The target was the NinG recombination protein.

Target sequence: MRLFAAERLALRYRLGEKVGKDLEKECVDVLKNINTTPIQKKAARILLNLKHGKEKTNDIIEKFAIVNDRNDGLVARWRKKVIERDKICQDCGSKNNLEVHHISFWSDDPVNRINIDNGITLCKKCHAERHPENYEFIISKGAKKK

Starting antibody Fv, numbered sequentially along each chain: VH: QVQLVQSGAEVKKPGSSVKVSCKASGGTFSRYFISWVRQAPGQGLEWMGWISSYEGTTNYAQKFQGRVIITADESSNTAYMELNSLKSEDTAVYYCAKDRGFYYPGRGGYPVRALGIWGQGTMVTVSS VL: DIVLTQTPLSLPVSLGDQASISCRSSQSVSPNLSYDYLHWYLQKPGQSPKLLIYKISDRASGVPDRFSGSGSGTDFTLKISRVEAEDLGVYFCSQYTPPIILTFGAGTKLELK

Folding the sequences together gives this model.
């Protein structure tokens, strides 16, 4: 069980085991790896939180974690943070219908999927105008869309 | 090539208002901002705010919030900066400037907001 | 808001000298994926400012190659390899930050000894 496995790892550290440098490095490596499972990533997040507390663990997650699912709550949090930073459409200044565009595309740059510096706030109109669908998007990759 | 031509010098009394115009010629307004920047005698440059050329959205520097009103008339390609409740400290040359706008259509990245084209400046003197 | 600190405030030179002007930002202008908005302007005596360098190192149209910009993080430099008389004036660094706020340094006056 995914949740059960994460709780077992955390229990070891509540019972007196310390998160040493080697285990901390393993947790970071798990978060960086696109192929590690959601259970492994959850366990890594729990262990880092036990060592560093919530704020520093969130900093690590934002810089190192690879998110595999566009619907992950971390992506929603990323959009919110980018909009809070930018406040307005960076192309035209509109305050309405704000969206967040990945500067380096999701499929091309897994490391930066939730990096706030990889987001730009655009209104729906300006966002659509940046994606000339018949030219830039089609010819650039072809392997993945959106 | 776009040029920005500003209205002429003004002498004002404390407590009054001034409205400086900035007309774009030799091109059209597009997706760029018009910024207003002032320079007191012997001093540096101070950003006052901008207006989006076609959206009409404004953003003001905190120092000027509540005293400055920036507007634009797209039909005449003219932007305006109005500064109210003038004080002697508002004596300065007032510049309008156009940014460079978009980096690339359909590409990522932030627009370059460097001020590429500047008006000639408008001296506003506030004295009793 | 960010603060841009320029040094020196006055730079006396002889024609033909190399000149170097520093701009330090109170916040990192990281060479991350997209966000290099540190610019340089030159204001010659009696004139409006002119864009000289944008995006740290890109020369504006008509700017000679004796001007170069460099830097990263919080520390930025403008260099002039051989100062000419037309280069005299006040140099300002500028930075754009979200939500589209412009900030200028106090200026560095390049003047003859």
């Amino acid at each position: 069980m995914r949740l059960f496995a994460a709780e077992r790892l955390a229990l070891r550290y509540r019972l007196g085991e310390k998160v040493g440098k080697d285990l901390e490095k393993e947790c970071v490596d798990v978060l960086k790896n696109i192929n590690t499972t959601p259970i492994q990533k959850k366990a890594a997040r729990i262990l880092l939180n036990l060592k560093h507390g919530k704020e520093k663990t969130n900093d690590i997650i934002e810089k190192f974690a690879i998110v595999n699912d566009r619907n992950d709550g971390l992506v929603a949090r990323w959009r919110k943070k980018v909009i809070e930073r930018d406040k307005i459409c960076q192309d035209c200044g509109s305050k309405n219908n704000l969206e967040v565009h990945h500067i380096s595309f999701w499929s091309d740059d897994p490391v930066n999927r939730i990096n706030i510096d990889n987001g730009i706030t655009l209104c729906k109109k300006c966002h659509a105008e940046r994606h000339p669908e018949n030219y830039e998007f089609i010819i650039s990759k072809g392997a993945k869309k959106k | 090539q776009v040029q920005l031509v500003q209205s002429g010098a003004e002498v004002k009394k404390p407590g009054s208002s001034v409205k400086v115009s900035c007309k774009a010629s030799g091109g059209t307004f597009s997706r760029y901002f018009i910024s207003w920047v002032r320079q007191a005698p012997g001093q540096g440059l101070e950003w006052m705010g901008w207006i989006s050329s076609y959206e009409g959205t404004t953003n003001y520097a905190q120092k000027f919030q509540g005293r400055v009103i920036i507007t634009a008339d797209e039909s005449s390609n003219t932007a305006y900066m109005e500064l109210n409740s003038l004080k002697s400290e508002d004596t300065a040359v007032y510049y309008c400037a156009k940014d460079r706008g978009f980096y690339y259509p359909g590409r990522g990245g932030y627009p370059v907001r460097a001020l590429g084209i500047w008006g000639q400046g408008t001296m506003v003197t506030v004295s009793s | 808001d960010i603060v841009l600190t320029q040094t020196p405030l006055s730079l006396p030179v002889s024609l033909g000298d190399q000149a170097s002007i520093s701009c330090r930002s109170s916040q990192s202008v990281s060479p991350n994926l997209s966000y290099d908005y540190l610019h340089w302007y030159l204001q010659k005596p009696g004139q409006s400012p002119k864009l000289l360098i944008y995006k740290i190192s890109d020369r504006a149209s008509g700017v000679p190659d004796r001007f170069s910009g460099s830097g990263s993080g919080t520390d930025f430099t403008l260099k002039i390899s051989r100062v000419e008389a037309e280069d005299l004036g006040v140099y300002f660094c500028s930075q754009y930050t979200p939500p589209i706020i412009l900030t200028f340094g106090a200026g560095t006056k390049l003047e003859l000894k």

All structures and changes in binding described here were computed, and none was measured experimentally.

Mutant 1 combined heavy-chain Y110->F + light-chain L33->F. Y110, in CDR-H3, had hydrogen-bonded to target R85, D86 and the G119 backbone while packing against D86, Q90, I103 and I120. L33, in CDR-L1, had touched target N118. Computed binding went up, and both mutations entered the reference. F110 gave up the hydrogen bonds but lay against target R85, Q90, I103 and I120, while F33 spread across target S104, N112, D117 and N118. That broader coverage may have helped, though this pair alone could not apportion the credit.

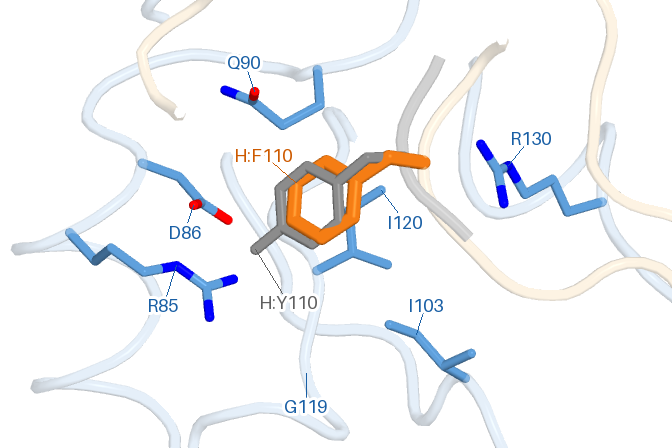
Heavy-chain Y110->F, with the old side chain in gray, the new one in orange, and target residues including R85, D86, I103 and I120 in blue. Here and below, any dashes link polar atoms that lie close in one sampled model; the description keeps to bonds found in a majority of the models.

Mutant 2 carried heavy-chain Y104->G + F110->Y, both in CDR-H3. Y104 had made no lasting contact, and F110 had rested on target R85, Q90, I103 and I120. The pair was predicted to be neutral, so the reference stayed. G104 remained free of the target, while Y110 recovered its hydrogen bonds to target R85, D86 and G119. The added polar contacts brought no net benefit in this combination.

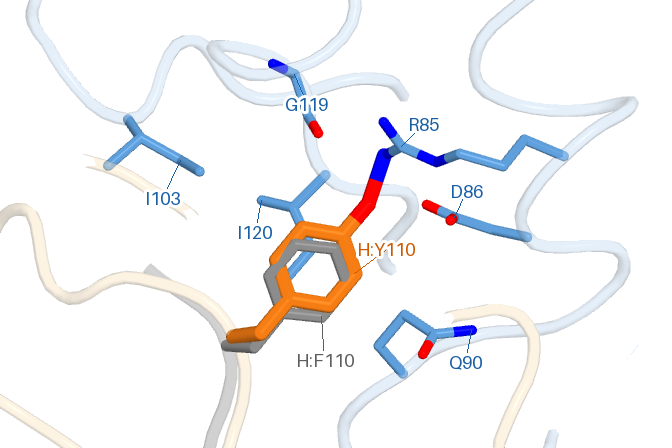
Heavy-chain F110->Y beside target R85, D86 and G119.

Mutant 3 was heavy-chain F33->T + S52->R. F33, in CDR-H1, had packed against target C92, and S52, in CDR-H2, had hydrogen-bonded to the backbone of that same loop residue. Computed binding fell sharply. The model could no longer place the antibody reliably. Losing the ring, crowding the loop with a long arginine, or both could have been responsible.

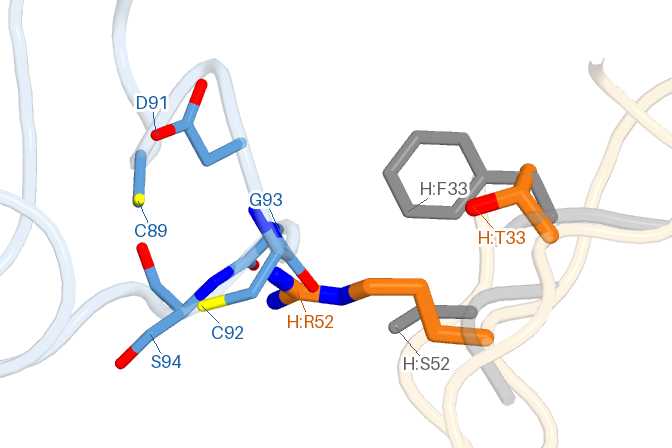
Heavy-chain F33->T + S52->R, overlaid on the reference pose near target D91, C92 and G93.

Mutant 4 introduced light-chain P98->Y in CDR-L3, where the proline had sat against target R85 and D86. It came out far behind in the prediction. Y98 kept those neighbors and reached target Q90, and light-chain S30 gained a hydrogen bond to target D117, but heavy-chain F110 lost touch with Q90. The tyrosine may have intruded on that packing or relaxed a loop shape held by proline.

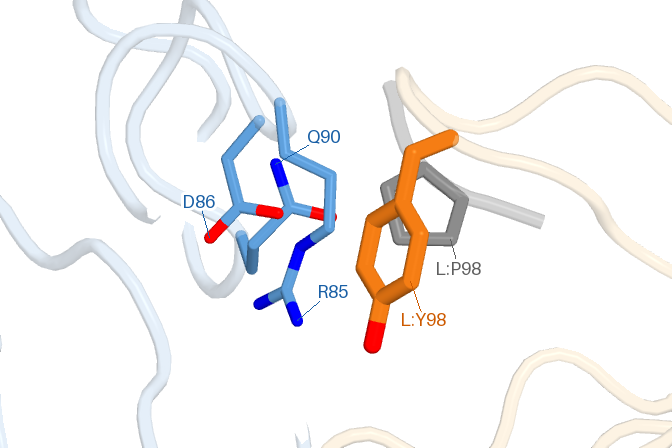
Light-chain P98->Y with target R85, D86 and Q90.

In mutant 5, heavy-chain G109->M altered a CDR-H3 residue whose backbone had hydrogen-bonded to R130, in a target helix. The mutation was predicted to be strongly deleterious, and no dependable binding mode emerged. Glycine permits close approach and unusual backbone angles, either of which methionine could have prevented.

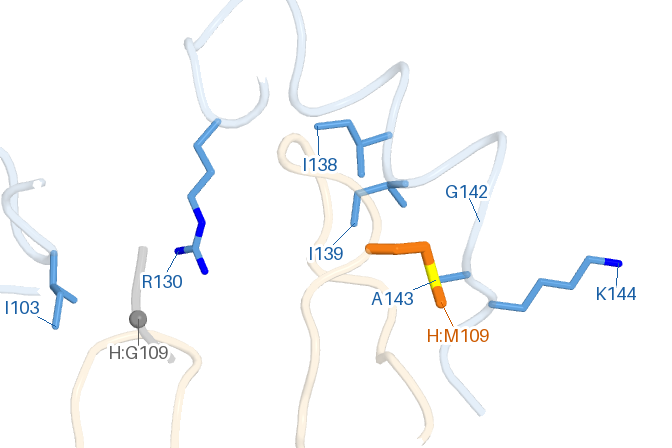
Heavy-chain G109->M, superimposed on the reference pose near target I103 and R130.

Mutant 6 paired heavy-chain S52->D + light-chain P98->A. The serine had bonded to the target C92 backbone, and the proline had contacted target R85 and D86. Computed binding dropped steeply, leaving the docking uncertain. Aspartate normally cannot donate a hydrogen bond as serine does, and alanine restrains a loop less than proline, but their effects could not be separated.

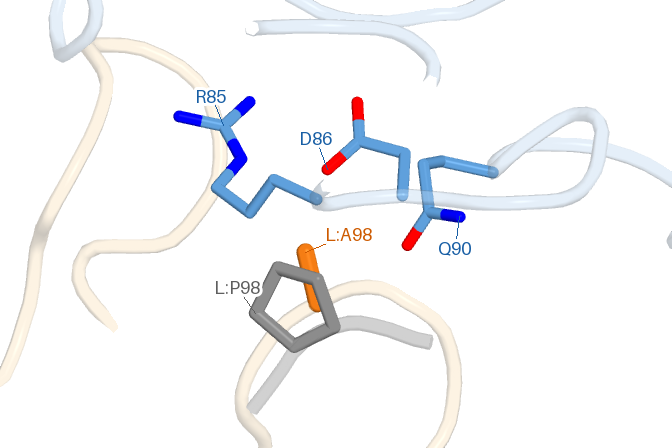
Light-chain P98->A, placed on the reference pose beside target R85, D86 and Q90.

Mutant 7 was heavy-chain Y54->F + F110->T. Y54, in CDR-H2, had packed on target C92 and K125 and hydrogen-bonded to the lysine, while F110 had covered target R85, Q90, I103 and I120. The prediction put this mutant behind the reference. F54 only grazed C92, and T110 retained just I103, although heavy-chain P111 picked up I120. The missing hydroxyl at 54 and the missing ring at 110 were both plausible causes.

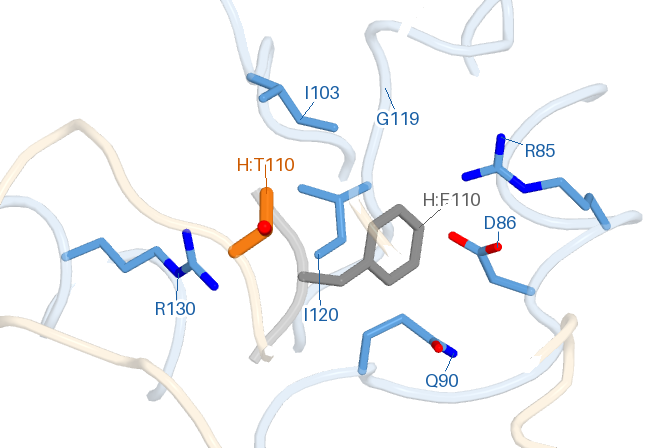
Heavy-chain F110->T among target R85, Q90, I103 and I120.

Mutant 8 made the single mutation light-chain P99->L, at a CDR-L3 proline that had leaned on target K87. Computed binding went down by a wide margin, and the complex had no trustworthy arrangement. Since leucine is also nonpolar, the position probably needed proline's compact shape or backbone constraint.

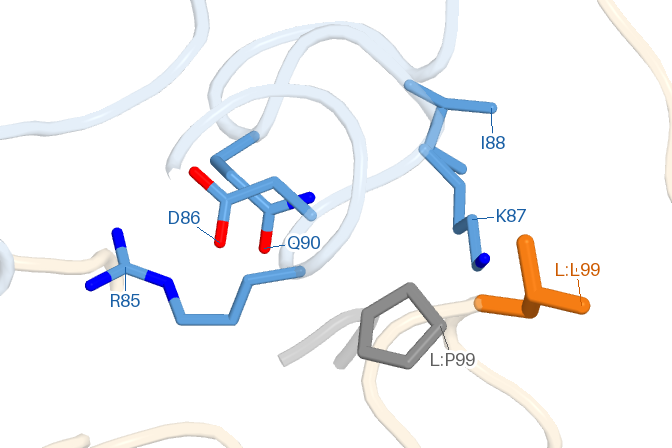
Light-chain P99->L near target K87 and I88.

Mutant 9 joined heavy-chain R100->L + Y104->F, at CDR-H3 positions that had not consistently touched the target. The pair was predicted to be deleterious. The antibody shifted, bringing heavy-chain F104 and F102 onto target R130 and heavy-chain R31 close to its like charge. Heavy-chain G109 lost its bond to R130, and F110 left target Q90 and I120. One or both replaced residues may have supported the loop's conformation from outside the interface.

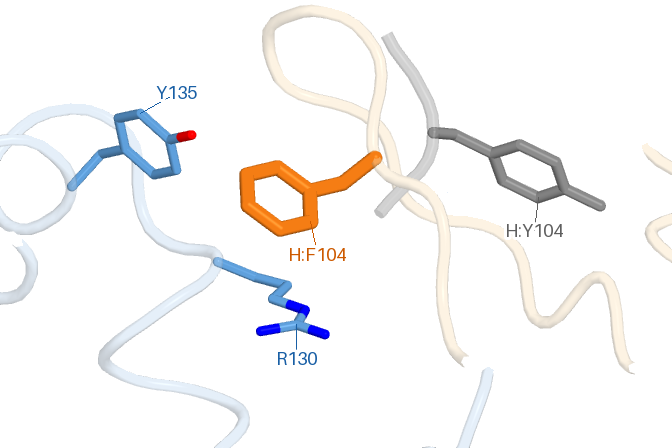
Heavy-chain Y104->F with target R130 and Y135.

Mutant 10 contained heavy-chain S52->M + light-chain P99->S, replacing residues that had met the target C92 backbone and target K87, respectively. It finished well behind in the prediction, without a credible docked structure. Methionine removed a hydrogen-bonding hydroxyl and serine freed a constrained backbone, so either could have done the damage.

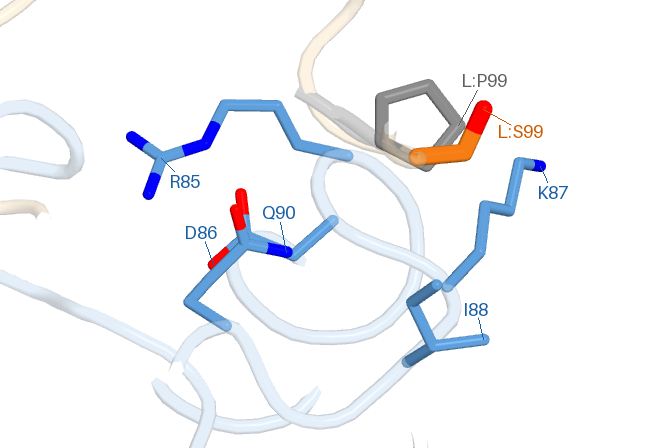
Light-chain P99->S near target K87, I88 and Q90.

Mutant 11 tested light-chain P98->D at the proline adjoining target R85 and D86. A large fall in computed binding followed, and the antibody's position was unresolved. Aspartate might have paired with R85, but it might equally have repelled D86. Taken with the tyrosine result, this suggested that proline itself mattered.

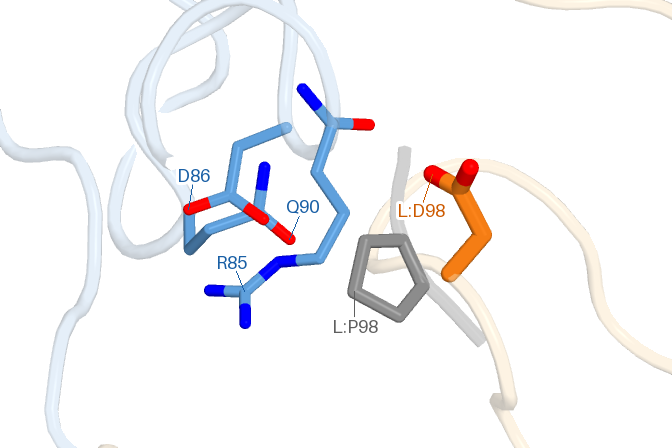
Light-chain P98->D, overlaid on the reference pose by target R85 and D86.

Mutant 12 was light-chain D58->Q + P98->D. D58, in CDR-L2, had formed no persistent contact, whereas P98 had packed against target R85 and D86. This combination was also predicted to be strongly deleterious and gave no reliable complex. P98->D had done as much alone, so the only lesson about Q58 was that it offered no rescue.

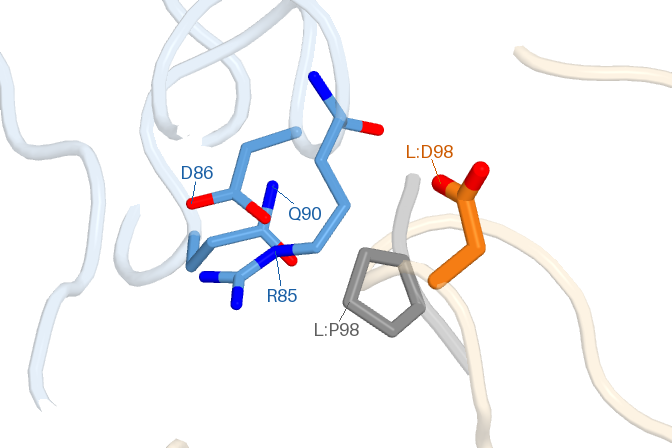
Light-chain P98->D from the double mutant, laid on the reference pose with target R85, D86 and Q90.

Mutant 13 brought together heavy-chain Y54->R + light-chain P31->K. Y54 had contacted target C92 and hydrogen-bonded to K125, while P31, in CDR-L1, had had no regular partner. Computed binding went down. R54 still touched C92 but put a positive charge near K125, and K31 merely brushed target D117. Heavy-chain F110 and light-chain I100 lost target Q90, and heavy-chain R113 lost its bond to the target D91 backbone. Repulsion in place of a hydrogen bond may have contributed.

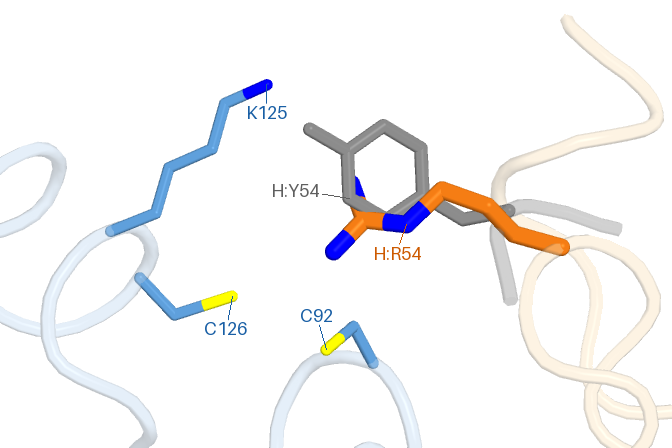
Heavy-chain Y54->R beside target C92, K125 and C126.

Mutant 14 was the reversion light-chain F33->L, removing a ring that had spanned target S104, N112, D117 and N118. It came out behind in the prediction. Leucine reached only D117 and N118. This isolated a benefit of F33, probably because its broad, flat face covered more of these polar target loops.

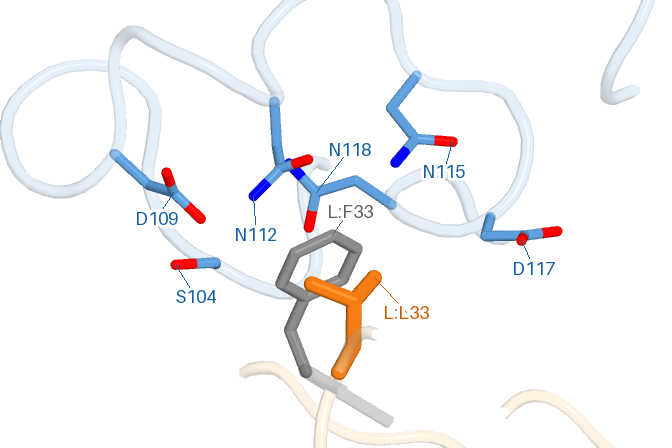
Light-chain F33->L with target S104, N112, D117 and N118.

Mutant 15 combined heavy-chain Y103->F + G108->S in CDR-H3. Y103 had packed against target R130, and G108 had only skimmed target H101, I103 and R130. The pair was predicted to be beneficial and was carried forward into the reference. F103 had no sustained contact, but S108 hydrogen-bonded to the target I103 backbone, and heavy-chain R107 gained a backbone hydrogen bond to R130. The small hydroxyl side chain may have anchored the loop, although neither mutation was tested alone.

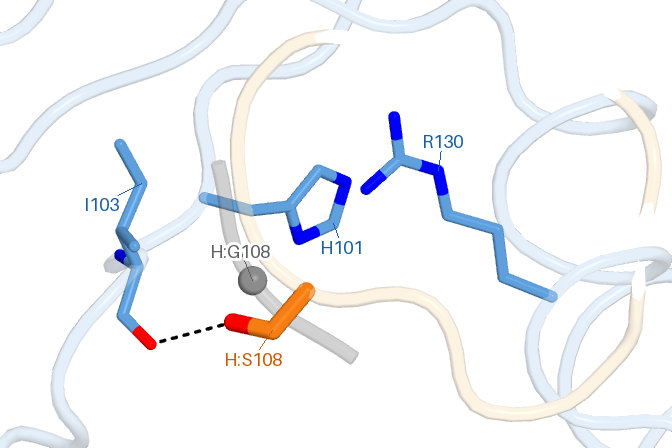
Heavy-chain G108->S near target H101, I103 and R130.

Mutant 16 applied heavy-chain F110->Y to the updated reference, in which F110 lay on target Q90, I103 and I120. Computed binding decreased. Y110 preserved that packing and added hydrogen bonds to target R85, D86 and G119, so the contacts did not explain the loss. The cost of pulling polar groups out of water may have canceled or outweighed those bonds, which would also fit the neutral result of mutant 2.

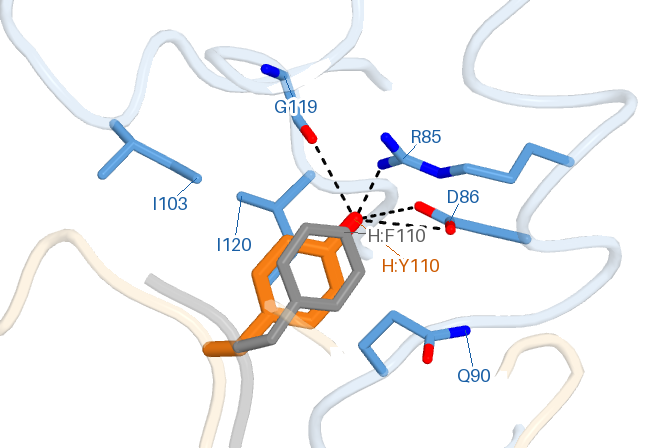
Heavy-chain F110->Y amid target R85, D86, Q90 and I120.

Mutant 17 introduced heavy-chain R107->Y in CDR-H3. The arginine had formed a salt bridge with target D91, but it had also pressed against the like-charged target R130, to which its backbone was hydrogen-bonded. The mutant came out ahead in the prediction and became the reference. Y107 kept only the backbone bond, and light-chain P98 lost contact with target D86. Relief of charge repulsion may have been worth more than the salt bridge.

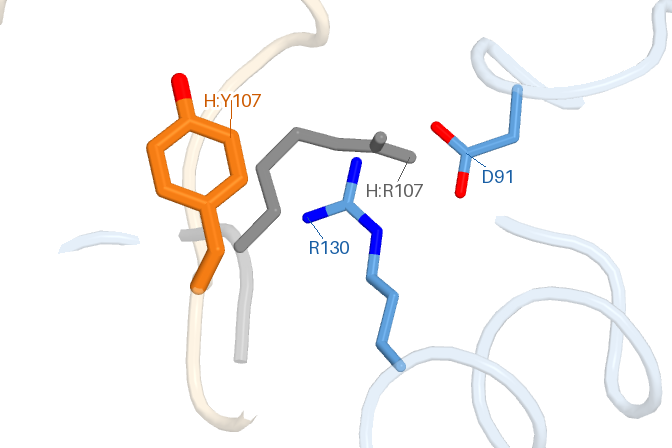
Heavy-chain R107->Y with target D91 and R130.

The best design overall was mutant 17, carrying heavy-chain Y103->F + R107->Y + G108->S + Y110->F and light-chain L33->F. Its computed binding was far above that of the starting antibody, though its modelled interface was only moderately certain.

Final sequence: VH: QVQLVQSGAEVKKPGSSVKVSCKASGGTFSRYFISWVRQAPGQGLEWMGWISSYEGTTNYAQKFQGRVIITADESSNTAYMELNSLKSEDTAVYYCAKDRGFFYPGYSGFPVRALGIWGQGTMVTVSS VL: DIVLTQTPLSLPVSLGDQASISCRSSQSVSPNFSYDYLHWYLQKPGQSPKLLIYKISDRASGVPDRFSGSGSGTDFTLKISRVEAEDLGVYFCSQYTPPIILTFGAGTKLELK

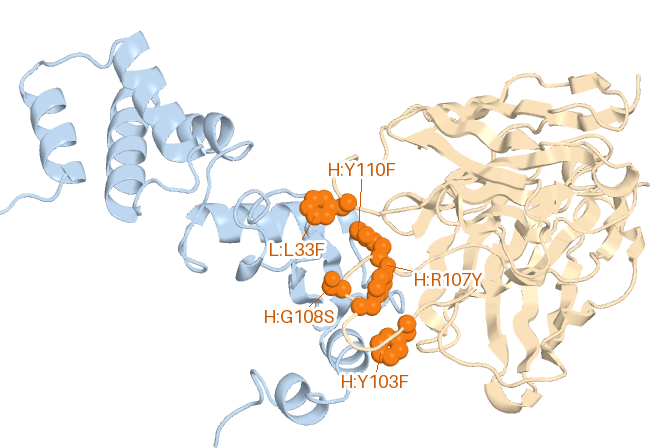
The final complex, with the target in pale blue, the antibody in pale orange and side chains that differ from the start as orange spheres.

For this target, the predictions favored aromatic coverage and backbone hydrogen bonds from a well-fitted CDR-H3. Heavy-chain 110 suited phenylalanine against target Q90, I103 and I120, and light-chain 33 suited phenylalanine across target S104, N112, D117 and N118. Heavy-chain 106 to 109 held target R130 through backbone bonds, with uncharged tyrosine preferred to arginine at 107 and glycine to methionine at 109. Serine at 108, introduced together with F103, reached the target I103 backbone.

Along the target loop from K87 to C92, the favored design kept heavy-chain F33, W50, S52 and R113, with Y54 bonding to target K125 and R31 pairing with target E129. Support for F33, S52 and Y54 came only from double mutants, and W50, R113 and R31 were never varied. Single mutants favored keeping light-chain P98 and P99 against target R85 and K87.

The predictions argued against replacing those prolines, putting bulk at heavy-chain 109, shrinking the aromatic contacts, or placing positive charge beside target R130 and possibly K125. Extra hydrogen bonds or a salt bridge did not guarantee better computed binding.